Side-chain replacements in a nanobody directed at a DUF424 domain-containing protein

Target, a DUF424 domain-containing protein: MFWCKIFSAKGQVVVAICDKNLLGKKIGKNPTIVIRKDFYGGELIDDNKALEMMKRSNICNLMGKNIVNIAIQKKFITKENIIFIDEIPHAQFIK

Starting nanobody (VHH): EVQVVESGGGLVQPGGSLRLSCAASGFTFTGYKMNWAWYRQAPGNQHERVAIIYWNGSTYYPDSVKGRFTISRDNAKNTGYLQMNSLKSEDTAVYYCARIVTPLFSPEFHIYWGQGTQVTVSS

Co-folded model of the target and the binder:
């Protein structure tokens, strides 16, 4: 299960998806960031819907090992796309 | 004012090579992630992205061009490049560069398109 929020602007679909347990968490040092509800906190979705949202997106923001793993398996990203914040993987892809 | 300008298109025989360039100017974004992408469109077809280089240097190519096309950049010149090798008639299209600005933790974005440059692969 994942949190997912969708934004549409300027003819582009922006999707933000994070692992369920990450919403609202503070991560990182200098700076500390929050996995914000206003960016990720839309609807709870399952794996199949998360894949659908990644396919629909023009710009996709992913936070957490489970969603990043799905994106790798489905070839939206490679391991080189991934950065780590307190051992939490984050990736962004652009289509 | 932000400007993005492509160059390097033209007519080439099958198996040949071309190098496209894309120069950007007038940018005022600091603290944002700056990416380059190349897209193409042939008559009757949808828009296809053929290469992207992300701010951190990572790249992605669709299978249709992987191994033949290489995206690169020169950050000091704010310029992106697409090296196209082993060209096929199927690569004939108008090629567009895009300067794509995305923050990592916000839905904000900006995309600046070039005017397009024609690439024709024909005997």
């Amino acid at each position: 299960m994942f949190w997912c929020k969708i934004f549409s602007a300027k003819g582009q679909v922006v999707v933000a998806i994070c692992d369920k347990n990450l919403l609202g968490k503070k991560i990182g040092k200098n700076p500390t960031i929050v996995i914000r509800k206003d960016f990720y906190g839309g609807e709870l979705i399952d794996d199949n819907k998360a894949l659908e949202m990644m396919k629909r997106s023009n710009i996709c923001n992913l936070m957490g090992k489970n969603i990043v793993n799905i994106a790798i398996q489905k070839k939206f990203i490679t391991k080189e796309n991934i950065i780590f914040i307190d051992e939490i993987p984050h990736a962004q892809f652009i289509k | 004012e932000v400007q993005v300008v492509e160059s390097g298109g033209g007519l080439v025989q099958p198996g040949g090579s071309l190098r496209l360039s894309c120069a950007a100017s007038g940018f005022t974004f600091t603290g944002y992630k700056m990416n380059w992408a190349w897209y193409r469109q042939a008559p009757g077809n949808q828009h296809e992205r053929v290469a992207i280089i992300y701010w951190n240097g990572s790249t992605y190519y669709p299978d249709s061009v992987k191994g033949r096309f290489t995206i690169s950049r020169d950050n000091a010149k704010n310029t992106g490049y697409l090296q196209m090798n082993s060209l096929k008639s199927e690569d004939t299209a108008v090629y567009y560069c895009a300067r794509i600005v995305t923050p990592l933790f916000s839905p904000e974005f900006h995309i600046y398109w070039g005017q397009g440059t024609q690439v024709t692969v024909s005997s």

All structures and outcomes here were computed, and none was tested by experiment. Residues are numbered sequentially along each chain, without an antibody numbering scheme.

The site combined strand residues of the target, including F7, V14, I59, Q92, F93 and I94, with helical residues such as F39, E80 and N81. Binder N35, I52, Y54 and I100 surrounded target I94, whose backbone formed hydrogen bonds with binder R49 and Y54. In CDR2, N56 and S58 met target E80 and N81. In CDR3, T102 engaged target I59 and Q92, F105 lay against target I33, M63 and I85, and P107, F109 and I111 covered a surface running from target F7 to V14.

With T102Y introduced, the predicted affinity of the binder for the target fell sharply. The threonine had packed against target I59 and Q92 and formed a hydrogen bond with Q92. The variant could not be placed reliably, so its contacts were unknown, but a phenol ring was probably too large for a space that suited a short polar side chain.

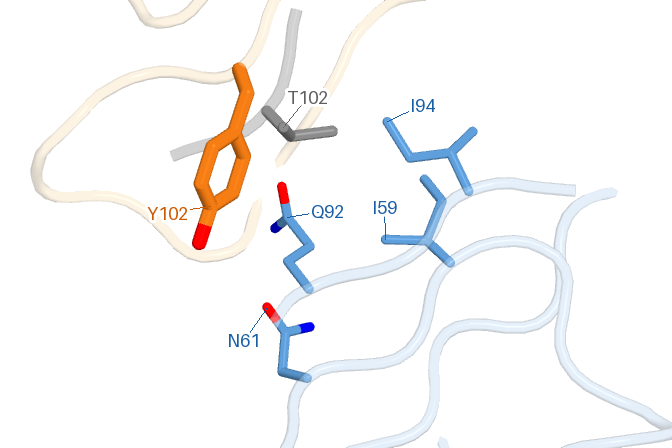
T102Y laid onto the earlier pose, with the old side chain in gray, the new one in orange, and target I59, N61, Q92 and I94 in blue. Each close-up shows one of several predicted models, with close polar atoms joined by dashes; only those that persist from model to model count as bonds in the text.

Against the target, the P107W variant was predicted to perform worse than the running best, still the starting design. Binder P107 had rested on the aromatic rings of target F7 and F39, and no dependable pose emerged with tryptophan. Proline both stacks well on aromatic faces and restrains a loop, and the replacement may have disturbed either role.

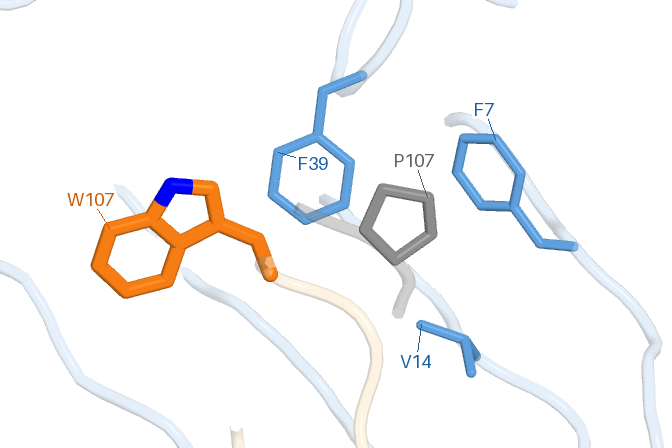
P107W laid onto the earlier pose, beside target F7, V14 and F39.

In the model, Y54V appeared to leave the binder far worse at binding the target. The CDR2 tyrosine had contacted target F93 and I94 and made a hydrogen bond to the I94 backbone. The variant's placement was uncertain. Valine is hydrophobic but lacks the reach, ring and hydroxyl of tyrosine, which plausibly accounted for the loss.

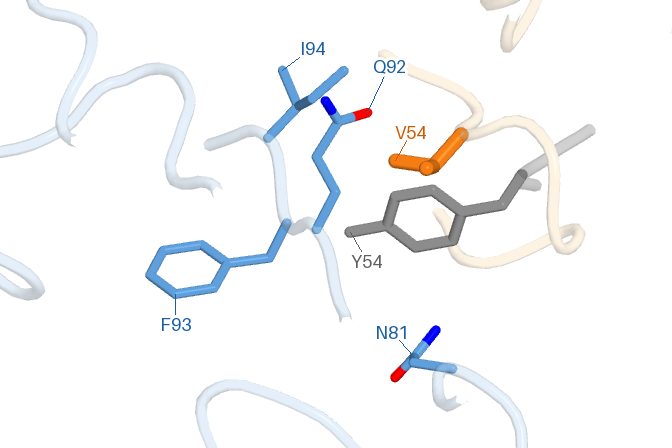
Y54V with target N81, Q92, F93 and I94.

The next replacement modeled was Y60Q, and it appeared to enhance binding. In CDR2, Y60 had only grazed target K75 and F76, whereas Q60 formed hydrogen bonds with the backbone of target F76 and with target N81. A flexible amide seemed to suit these polar groups better than a poorly engaged ring. Y60Q was carried forward as the running best.

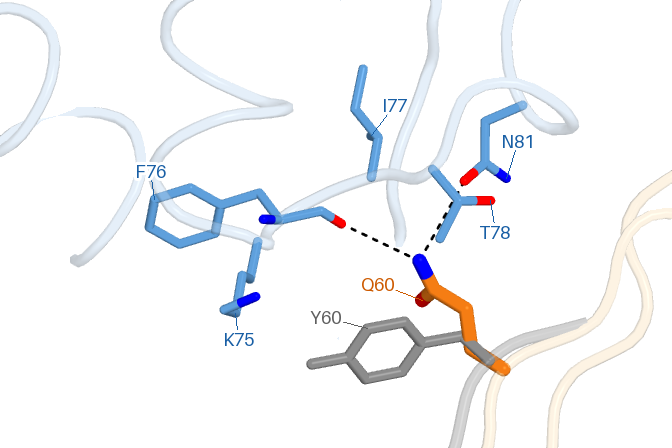
Y60Q with target K75, F76, I77, T78 and N81.

For I52R, binding was expected to fall steeply. Binder I52, in CDR2, had been part of the cluster around target I94, and the arginine variant had no well-defined position on the target. A long, charged side chain was probably a poor partner for this aliphatic residue, since shielding a charge from water is costly.

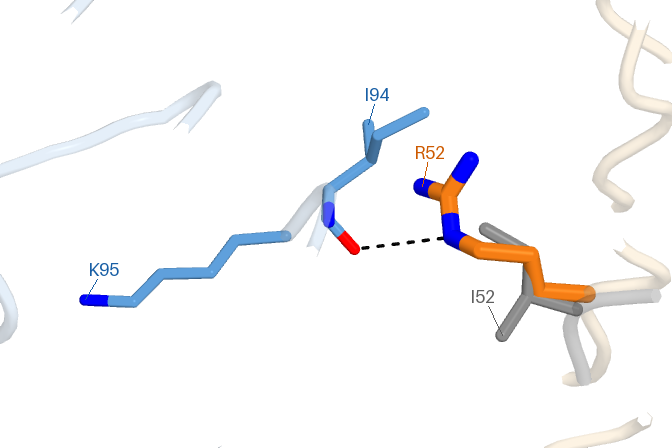
I52R with target I94 and K95.

In the F109V variant, the predicted interaction with the target was weakened. Binder F109 had spanned target A9, K10, Q12, V14 and I59, with a hydrogen bond from its backbone to K10. Valine retained only the I59 contact, and binder F105 also lost its packing against target I85. The smaller side chain apparently could not cover this broad patch.

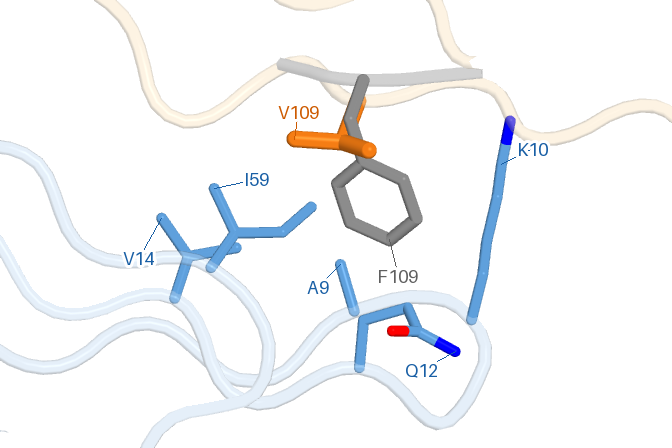
F109V with target A9, K10, Q12, V14 and I59.

With N56Y introduced, the computed affinity fell. The asparagine's hydrogen bond to the backbone of target E80 gave way to tyrosine packing against E80 and N81, and neighboring binder S58 lost its contacts with both. The ring seemed to displace a polar arrangement without adding enough in return.

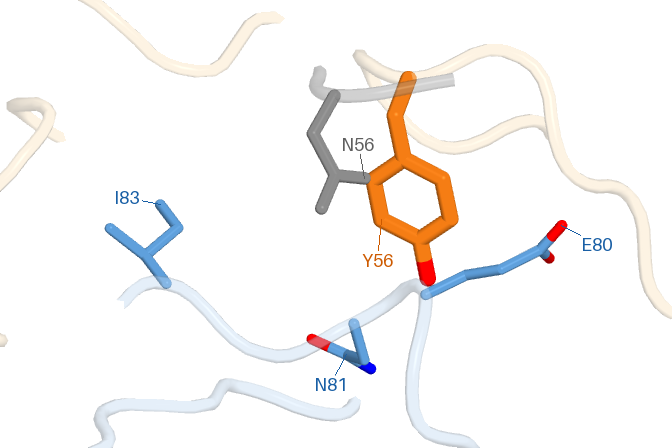
N56Y with target E80, N81 and I83.

The W55S variant was predicted to perform on par with the running best. In CDR2, W55 had leaned on target I83, while serine made no lasting contact. Elsewhere, binder L104 gained packing against target H90. Either the tryptophan contributed little or the new contact offset its removal. The replacement was not retained.

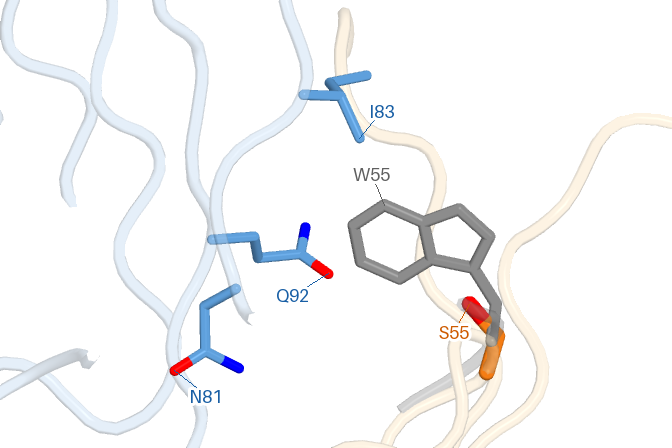
W55S with target N81, I83 and Q92.

In the model, K33L appeared to leave the binder worse at binding the target. The CDR1 lysine had brushed target H90 and Q92. Leucine kept only a marginal contact with Q92, which binder W55 now packed against. These small changes did not explain the decline.

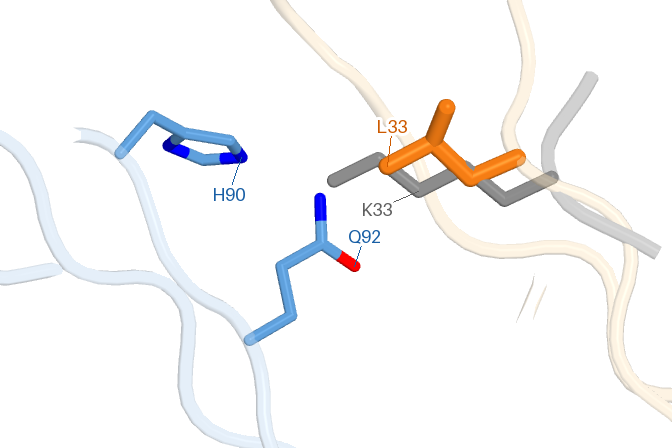
K33L with target H90 and Q92.

When S58T was modeled, binding appeared essentially unaffected. Threonine kept the serine's packing against target E80 but lost its hydrogen bond to target N81, and binder L104 again met target H90. That hydrogen bond therefore seemed dispensable. The running best kept its serine.

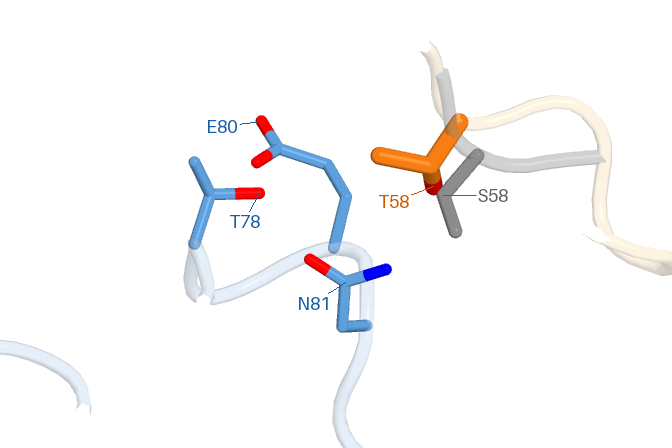
S58T with target T78, E80 and N81.

For F109Y, the model expected binding to fall. Tyrosine still lay against target Q12, V14 and I59, and it formed a hydrogen bond with the backbone of target A9. However, the packing against A9 and K10 disappeared, as did the backbone hydrogen bond to K10. Both replacements of F109 thus gave up the same contacts, suggesting a fit that tolerated neither a smaller side chain nor an added hydroxyl.

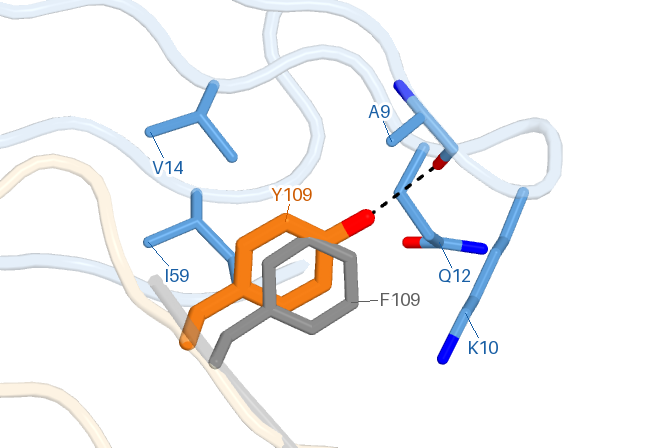
F109Y with target A9, K10, Q12, V14 and I59.

In the Y54D variant, the modeled interaction was greatly weakened. As with valine, no trustworthy pose was obtained. Aspartate offers no ring to lay against target F93 and I94, and it would bring a charge to a nonpolar surface. The losses with both a hydrophobic and a charged short side chain pointed to a need for tyrosine's size, and perhaps its hydroxyl.

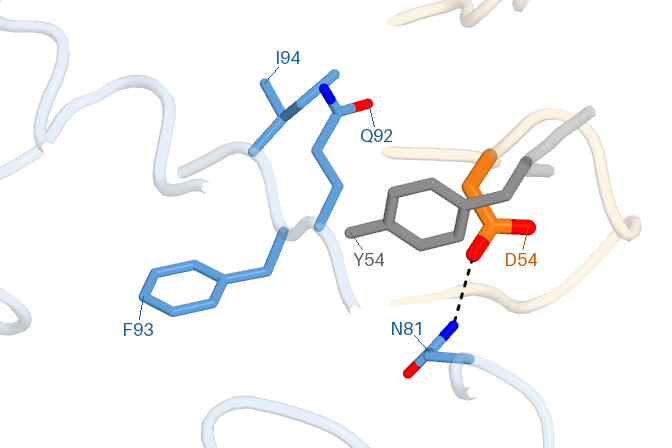
Y54D with target N81, Q92, F93 and I94.

With S58A introduced, the predicted affinity rose markedly. Alanine stayed against target E80 and gave up the hydrogen bond to target N81, while binder L104 gained contact with target H90. S58T had produced the same changes without benefit, so the contacts alone did not explain the gain. One possibility was that the hydroxyl shared by serine and threonine was costly to bury here, whereas a methyl group fitted easily. The running best became S58A+Y60Q.

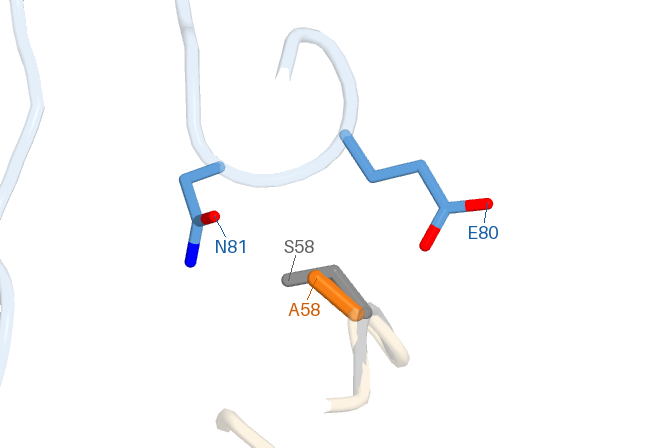
S58A with target E80 and N81.

Against the target, the L104V variant was predicted to perform far worse than the running best. In CDR3, L104 had packed against target H90 and Q92. Valine reached only H90, and adjacent binder F105 lost its own contact with that histidine. A shorter side chain that branches close to the backbone may have loosened this part of the loop.

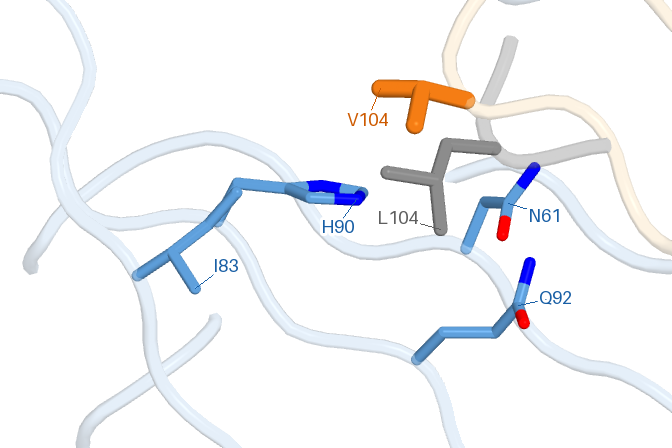
L104V with target N61, I83, H90 and Q92.

In the model, I100W appeared to leave the binder much worse at binding the target. Tryptophan preserved this CDR3 position's contact with target I94 and added a hydrogen bond to target Q92, but the pose shifted. Binder I111 and W113 gained contacts with target I59 and Q12, respectively. Meanwhile, binder N35 came away from I94, and binder Y54 lost both its packing against target F93 and its hydrogen bond to the I94 backbone. The bulky indole probably forced the cluster around I94 apart, at a cost the new contacts did not cover.

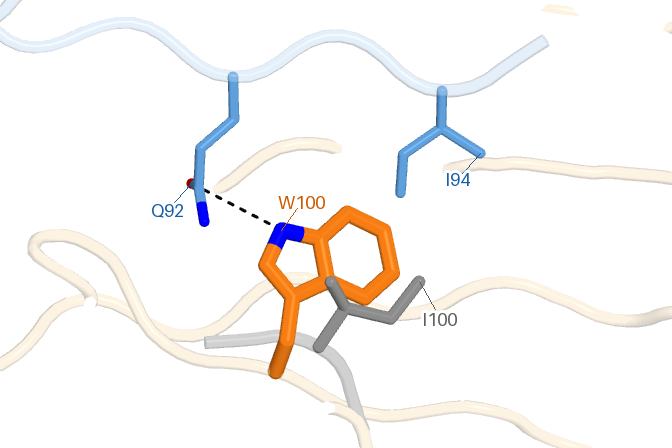
I100W with target Q92 and I94, the old binder laid onto the new pose.

Modeling of W55Y suggested that it left binding about the same, and it was not carried forward. Tyrosine only skimmed target I83, against which tryptophan had packed. Together with W55S, this implied that close contact with I83 mattered little at this position.

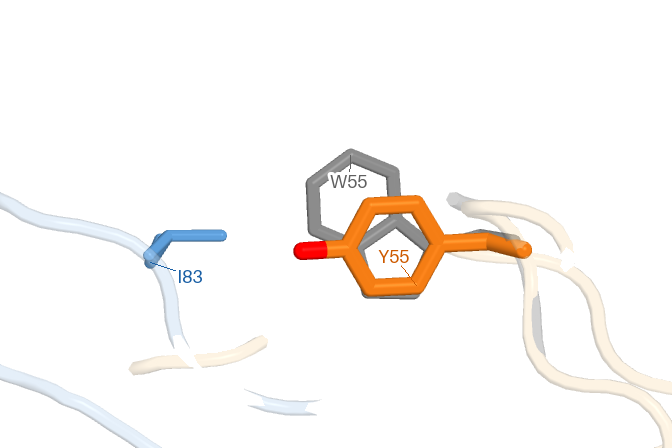
W55Y with target I83.

For P103K, binding was expected to rise. The backbone of P103, in CDR3, had formed a hydrogen bond with target Q92, which lysine scarcely contacted. Elsewhere in the loop, binder T102 regained packing against Q92, and binder H110 formed a hydrogen bond with target K10. The benefit may therefore have come from releasing the proline's constraint on the loop, although no other replacement separated this from an effect of lysine itself. P103K was retained.

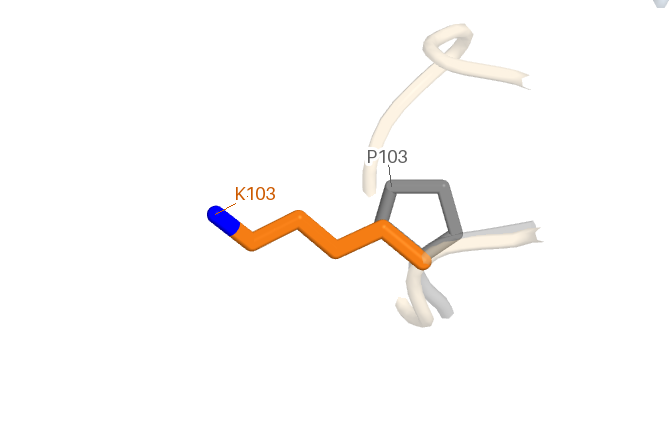
P103K, with no target residue close enough to be drawn.

The best design overall was S58A+Y60Q+P103K. It had a confidently modeled interface and was predicted to bind far better than the starting nanobody.

Final sequence: EVQVVESGGGLVQPGGSLRLSCAASGFTFTGYKMNWAWYRQAPGNQHERVAIIYWNGATQYPDSVKGRFTISRDNAKNTGYLQMNSLKSEDTAVYYCARIVTKLFSPEFHIYWGQGTQVTVSS

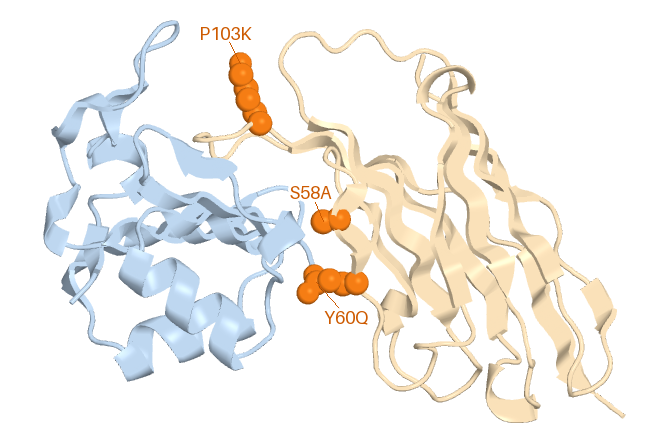
The whole final complex, with the target in pale blue, the binder in pale orange, and the side chains that differ from the start as orange spheres.

Taken together, the predictions favored a binder that enclosed target I94 with aliphatic side chains at positions 52 and 100 and a tyrosine at 54, whose reach allowed both packing and a hydrogen bond to the target backbone. In CDR3, they favored a small polar residue at 102 against target Q92, leucine at 104 against target H90 and Q92, proline at 107 against target F7 and F39, and phenylalanine at 109 across the patch around target V14. Binder F105 also covered a largely hydrophobic patch, although it was never varied. Near target F76, E80 and N81, the preferred binder residues were asparagine at 56, alanine at 58 and glutamine at 60. Lysine was preferred to leucine at binder position 33 and to proline at 103, while position 55 tolerated both serine and tyrosine. The predictions disfavored large aromatic residues at binder positions 56, 100, 102 and 107, charged replacements beside target I94, shorter side chains at 54, 104 and 109, and a hydroxyl at 58 or 109.